Side-chain swaps in a minibinder against a cellobiose-specific IIA component

The target was the cellobiose-specific IIA component of the PTS system from Propionibacterium.

Target sequence: MPPSSTVWLMDDGRSGAPAGASSQPDNPTSELSTFSFRIIALAGEAHSLAVQSIRASQHSDFAEAGTLLERAEARLTDCHEVQTEALTAHARGEQLPVDILLIHAQDHLSMASTMIEDAQVFLDIYRRLATSPANPIPLEE

Starting binder sequence: SDDEEESRRERRRFDRVYDTHFAGIAAVALQAQLSGGEEGERLERLARRLAAELLEARDAFEERRAQ

In silico complex, binder last:
């Protein structure tokens, strides 16, 4: 059982568990934090990859932009796998690890999904601009 | 190709539905914990039914794509 008073101001590094901490998830709070953190981290990575894809499109690096989008979509797939495992355990009678952090994790997932959709649109737009016979001036009305 | 692009769009549409229903199930499960008692147990059973239905929908979607 981890001491509740000892590591709650973790150092700013890549925080690890304190030495000797139990890894057994028999505390609902500990299990909820881990589950929600994984979703937030995966969604954040997906969001970052989608933003990088837009940047690549702006520089006409369309193969790179496509690769970055595929990686972003893979991170969303990882999120759904984590969620599906939780739903499966819940349907069997285990408790779904819900808290307010999990609800906010859904917001991050939605934002990442939207950014990926936008990145695909920007890829299409910049690809068309690059293939235009005349470099169109934004003042076309 | 157009088929690959449509397949990706179809997956994104399903994922949006999946995420919406997951968030709803999570909210019901949270409310069940906050209510407690018989009302909490009823809400928890509802959340489990919805989870099972969402899993069935996901399996059906994946099966269609494998064909």
């Amino acid at each position: 059982m981890p001491p509740s008073s000892t590591v709650w101001l973790m150092d700013d590094g890549r925080s690890g568990a304190p030495a000797g901490a139990s890894s057994q998830p028999d505390n609902p709070t500990s299990e909820l934090s881990t589950f929600s953190f994984r979703i937030i981290a995966l969604a954040g990575e997906a969001h970052s990859l989608a933003v990088q894809s837009i940047r690549a499109s702006q520089h006409s690096d369309f193969a790179e932009a496509g690769t970055l989008l595929e990686r972003a979509e893979a991170r969303l797939t990882d999120c759904h796998e984590v969620q599906t495992e939780a739903l499966t355990a819940h349907a069997r009678g285990e408790q779904l690890p819900v808290d307010i952090l999990l609800i906010h994790a859904q917001d991050h997932l939605s934002m990442a999904s939207t950014m990926i959709e936008d990145a695909q649109v920007f890829l299409d737009i910049y690809r068309r601009l690059a293939t235009s016979p005349a470099n169109p001036i934004p003042l076309e009305e | 190709s157009d088929d690959e692009e449509e397949s990706r769009r179809e997956r994104r549409r399903f994922d949006r539905v999946y995420d919406t229903h997951f968030a709803g199930i999570a909210a019901v499960a949270l409310q069940a914990q906050l209510s407690g008692g018989e009302e909490g147990e009823r809400l928890e059973r509802l959340a489990r039914r919805l989870a099972a239905e969402l899993l069935e929908a996901r399996d059906a979607f994946e099966e269609r794509r494998a064909q």

All structures and binding effects described here came from computation rather than measurement.

The first mutant paired F22L with A47M, and it ranked far below the starting design. On the binder's first helix, F22 had rested against target F35, Q83, L87 and Q106, while A47, on the second helix, only grazed target H90. The mutant could not be placed reliably on the target. Losing a broad aromatic surface was a plausible cause, though the longer methionine may also have contributed.

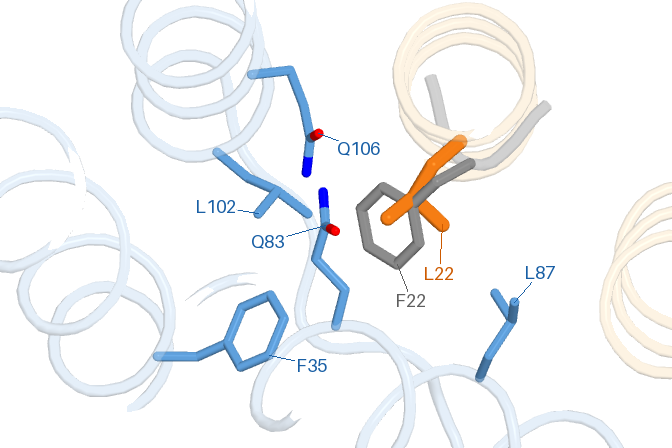
F22L is shown with target F35, Q83, L87 and Q106, with the old side chain gray, the new one orange and target residues blue. Here and below, any dashes link polar atoms that lie close in one sampled model; only those that persist from model to model count as bonds in the text.

With D19R and R48F, the modelled interaction got much weaker. Binder D19 had hydrogen-bonded to target H80 and touched L109, and binder R48 had hydrogen-bonded to the target backbone at H90, G93 and E94. No dependable binding arrangement emerged. One swap reversed a charge and the other removed hydrogen-bond donors, so either could have been costly.

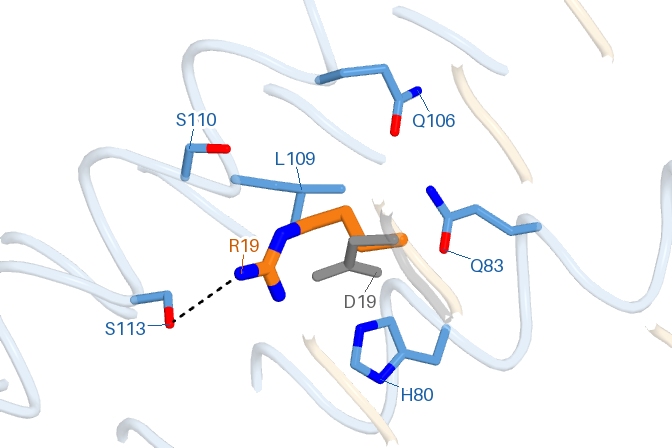
D19R is shown with target H80, Q83, Q106 and L109.

Y18L together with R48T was inferior by the score. Leucine still lay against target H80 but, lacking tyrosine's hydroxyl, made no hydrogen bonds to target T84. The short threonine touched target A91 and gave up arginine's backbone bonds. New contacts elsewhere, including one from binder Q33 to the backbone of target L96, apparently did not compensate.

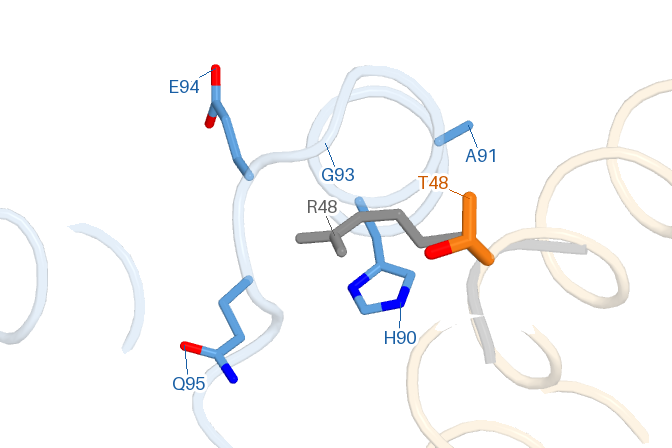
R48T is shown with target H90, A91, G93 and E94.

The single swap A29S left the ranking about where it was, so the starting design remained the parent. Alanine had touched target L96 and V98, and serine kept only L96. This hydrophobic spot seemed to tolerate a small polar group without rewarding it.

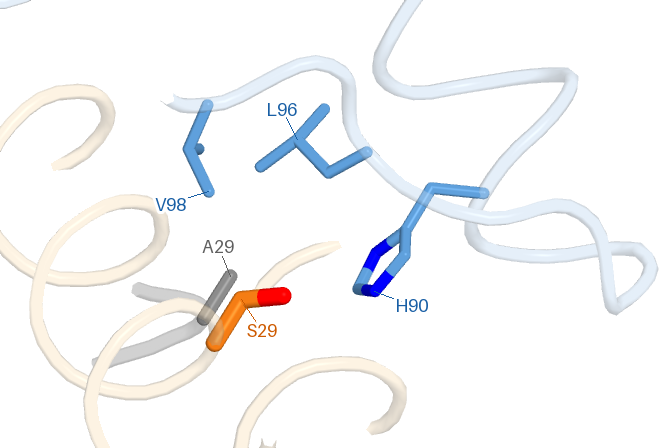
A29S is shown with target H90, L96 and V98.

A mutant carrying R8Y, D19Y, A27F and E44L ranked much lower. In the parent, D19 and E44 had hydrogen-bonded to target H80 and H90 respectively, while R8 and A27 only brushed target E73 and I103. The mutant's position on the target was uncertain, leaving no way to separate the loss of polar partners from the addition of large rings.

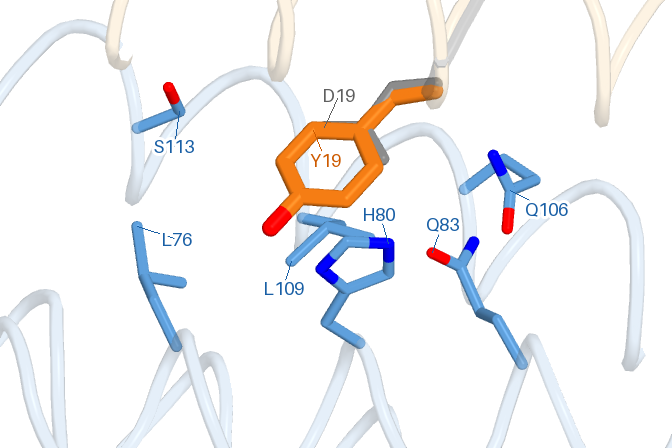
D19Y is shown with target H80, Q83, Q106 and L109.

The combination of Y18N, F22Y, Q33E and R48Q was expected to hurt binding. Asparagine traded the contacts with target H80 and T84 for a hydrogen bond to Q83. Y22 kept most of phenylalanine's neighbors but lost target F35, and E33 made no lasting contact. Q48 still lay against target H90 and G93 without bonding to their backbone. The cost may have been spread over several positions.

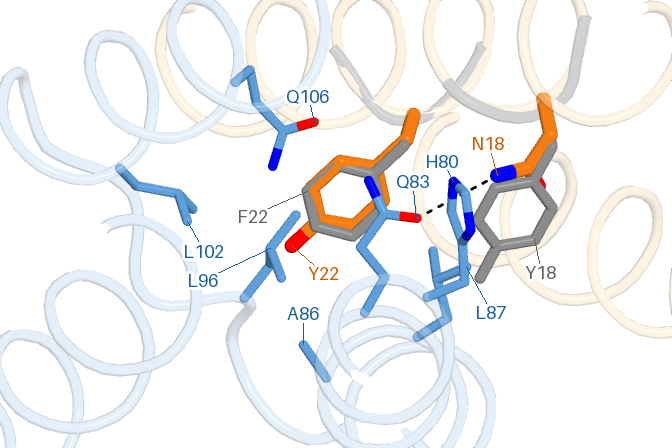
F22Y and Y18N are shown with target H80, Q83, L87 and Q106.

Making R16F, D19N, A23T and A26Y together weakened the modelled interaction. Binder R16 had formed a salt bridge with target E117 and a hydrogen bond with T114. A23 had touched target Q106, and A26 sat close to target L96, V98, L102 and I103, where a tyrosine might not fit. As with the earlier mutants that replaced D19, no trustworthy complex was predicted, so these explanations stayed tentative.

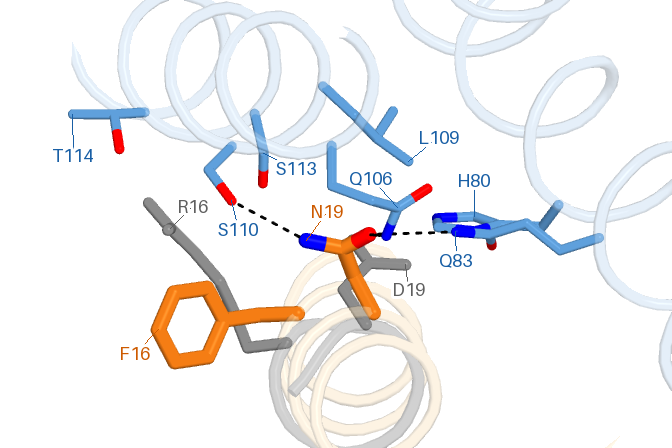
D19N and R16F are shown with target H80, Q83, L109, S113 and T114.

D15Y, R16P, I25V and R65Q together ranked higher, and this mutant became the parent. Y15 lay against target H80 as aspartate had, but an aromatic ring offers histidine a broader face, which may have helped. P16 gave up the bonds to target T114 and E117, showing that they were dispensable in this combination, even though proline usually strains a helix. V25 lost its hold on target L87, position 65 stayed clear of the target, and binder L30 gained a contact with target D99. No swap could be credited alone.

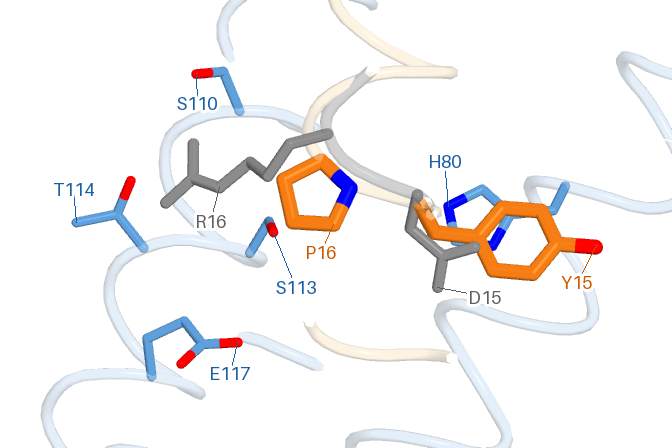
R16P and D15Y are shown with target H80, S113, T114 and E117.

Against this new parent, the set P16S, F22T, A26V and Q33F was far inferior by the score. Threonine kept target Q83 and L87 but no longer reached Q106, and binder Y18 lost its contacts with target H80 and the T84 backbone. S16 only skimmed the target. V26 gained packing on target V98 and L102, and F33 on target L9, but these additions apparently could not offset a loosened center.

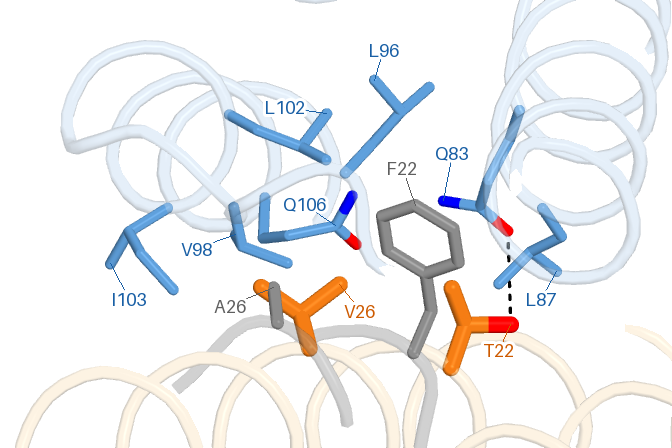
F22T and A26V are shown with target Q83, L87, V98, L102 and Q106.

On its own, F22P made the modelled interaction much weaker. The ring had bridged target Q83, L87 and Q106, and the mutant had no convincing placement. This isolated position 22 as sensitive, although proline both removes the ring and disrupts helical hydrogen bonding, so the damage could have been twofold.

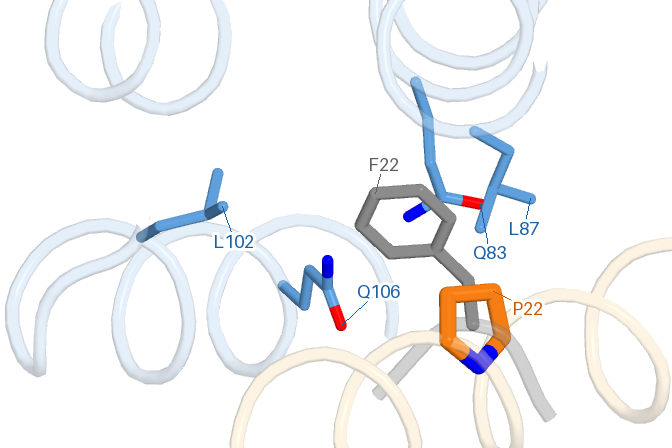
F22P is shown with target Q83, L87, L102 and Q106.

The swaps R12L, A29L, L30Y and R58G were expected to hurt badly. They removed binder R12's salt bridge with target E73 and R58's packing on target T84, and enlarged both residues lying against target V98. Glycine also tends to destabilize helices. The predicted complex was too uncertain to distinguish among these causes.

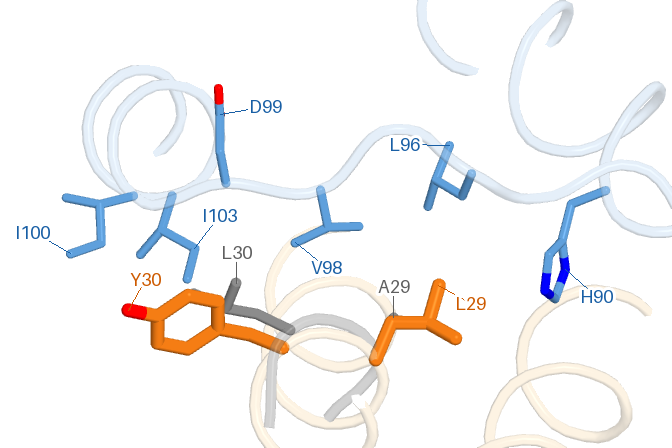
L30Y and A29L are shown with target H90, L96, V98 and D99.

A47S alone strengthened the modelled interaction and was carried forward. Alanine had only grazed target H90, whereas serine hydrogen-bonded to it, suggesting that a small hydroxyl suited this histidine. Binder Q33 also gained packing on target Q95 and a bond to the L96 backbone, and F22 reached target L102. The gain came despite lost hydrogen bonds from binder E44 and R48 to target H90, and from Y18 to the T84 backbone.

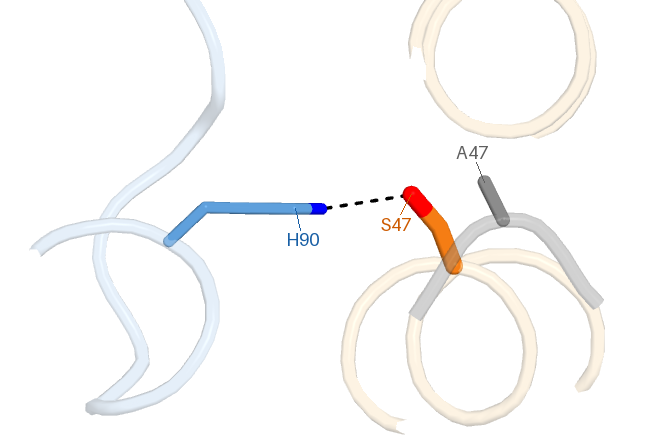
A47S is shown with target H90.

Y15I with Q33W ranked far lower than the parent. Isoleucine touched target L76 in place of H80. Tryptophan lost glutamine's contacts with the target loop at Q95 and L96 and merely brushed V98. A salt bridge between binder R8 and target E73 also disappeared, so the interface seemed to suffer at both ends.

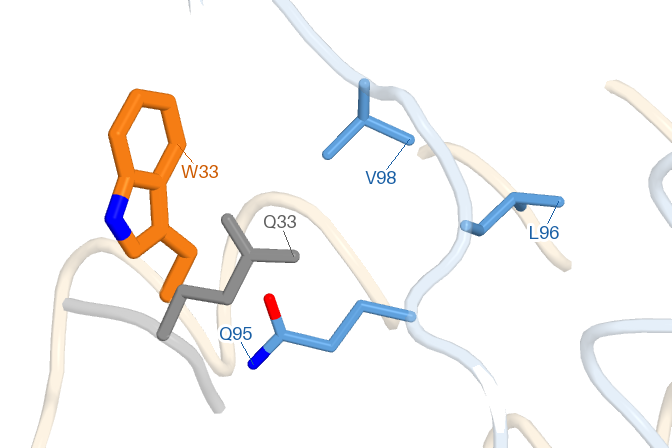
Q33W is shown with target Q95, L96 and V98.

Y15I appeared again with G24A, V25I and R58W, giving a mutant that was inferior by the score. This time I15 stayed against target H80, and I25 packed on target L87, while A24 made no contact. W58 largely lost arginine's contact with target T84. Binder Y18 gained backbone bonds but left target L87, and the R8 salt bridge vanished again. Both Y15I mutants thus hinted that tyrosine was preferable, without isolating its effect.

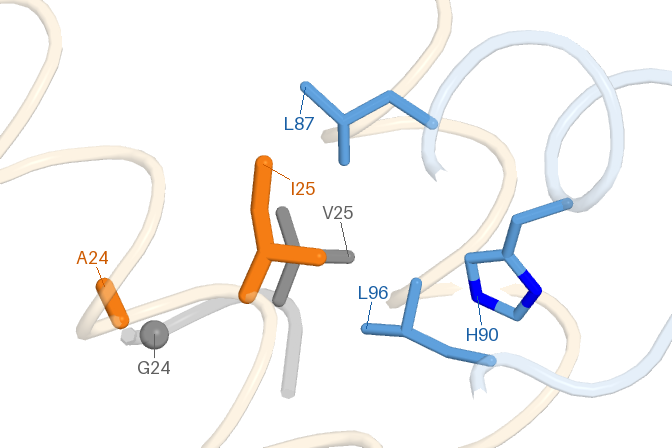
V25I and G24A are shown with target L87, H90 and L96.

T20R made essentially no difference to the score and was not kept. Neither threonine nor arginine held a contact with the target, which probably explained why added length and charge mattered so little.

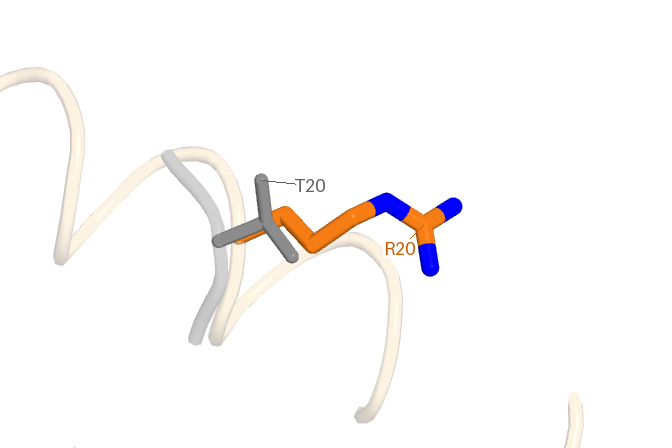
T20R is shown with no target residue close enough to draw.

The pair Q33I and L55I ranked level with the parent, which was retained. I55 covered target L87 and T88 just as leucine had. I33 lost the packing on target Q95 and the bond to the L96 backbone, so those contacts appeared dispensable and were unlikely to explain the earlier Q33W mutant's drop by themselves.

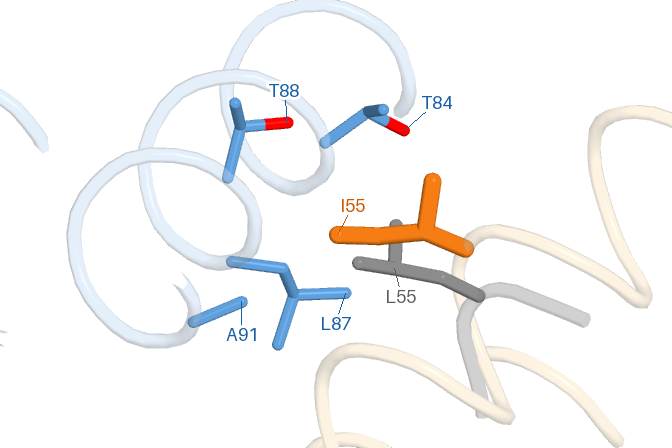
L55I is shown with target T84, L87, T88 and A91.

A23L with D59R was expected to help, and the pair joined the parent. Alanine had by now only just reached target Q106, whereas the longer leucine packed against it, and binder D19 gained a hydrogen bond to target Q83. Position 59 touched nothing before or after. Filling space beside Q106 was the more visible explanation, but an indirect effect of the charge reversal remained possible.

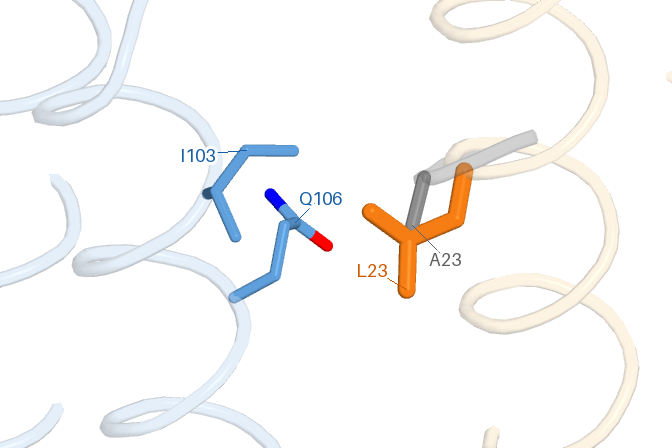
A23L is shown with target I103 and Q106.

When A29L was tried alone, the modelled interaction got weaker. Leucine packed on target H90 and V98, which alanine had only skimmed. However, binder L30 lost target V98, Q33 lost Q95, and D19 lost its bond to Q83, while Y18 gained a contact there. Since serine had been tolerated earlier, the extra bulk probably displaced neighboring contacts.

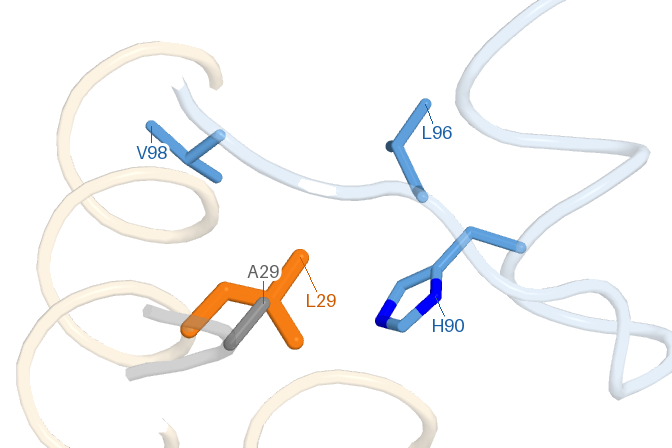
A29L is shown with target H90, L96 and V98.

The best design carried D15Y, R16P, A23L, I25V, A47S, D59R and R65Q. It ranked far above the start, and its interface was predicted with confidence.

Final binder sequence: SDDEEESRRERRRFYPVYDTHFLGVAAVALQAQLSGGEEGERLERLSRRLAAELLEARRAFEERQAQ

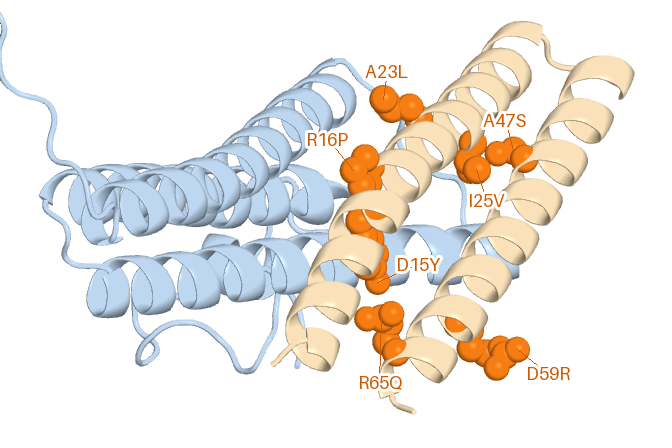
The final complex is shown with the target pale blue, the binder pale orange and side chains that differ from the start as orange spheres.

The predictions favored a binder that covered the target helix from H80 to A91 and reached across to Q106. At the center, they favored phenylalanine at binder position 22 against target Q83, L87 and Q106, tyrosines at 15 and 18 against H80, and aspartate at 19 bonding to H80 and Q83. Aliphatic side chains at binder 25, 54 and 55 covered target L87, and leucine at 23 met Q106. Around this core, the preferred design used a small hydroxyl at 47 for target H90, with arginines at 48 against H90 and G93, at 58 on T84, and at 8 facing the acidic E70 and E73.

The clearest swaps to avoid were proline at binder position 22 and a bulky leucine at 29. Every mutant that replaced Y18, D19, R48 or R58, or put an aromatic ring at 33, also ranked lower, although always alongside other swaps. Overall, the predictions favored modest additions that preserved the central contacts.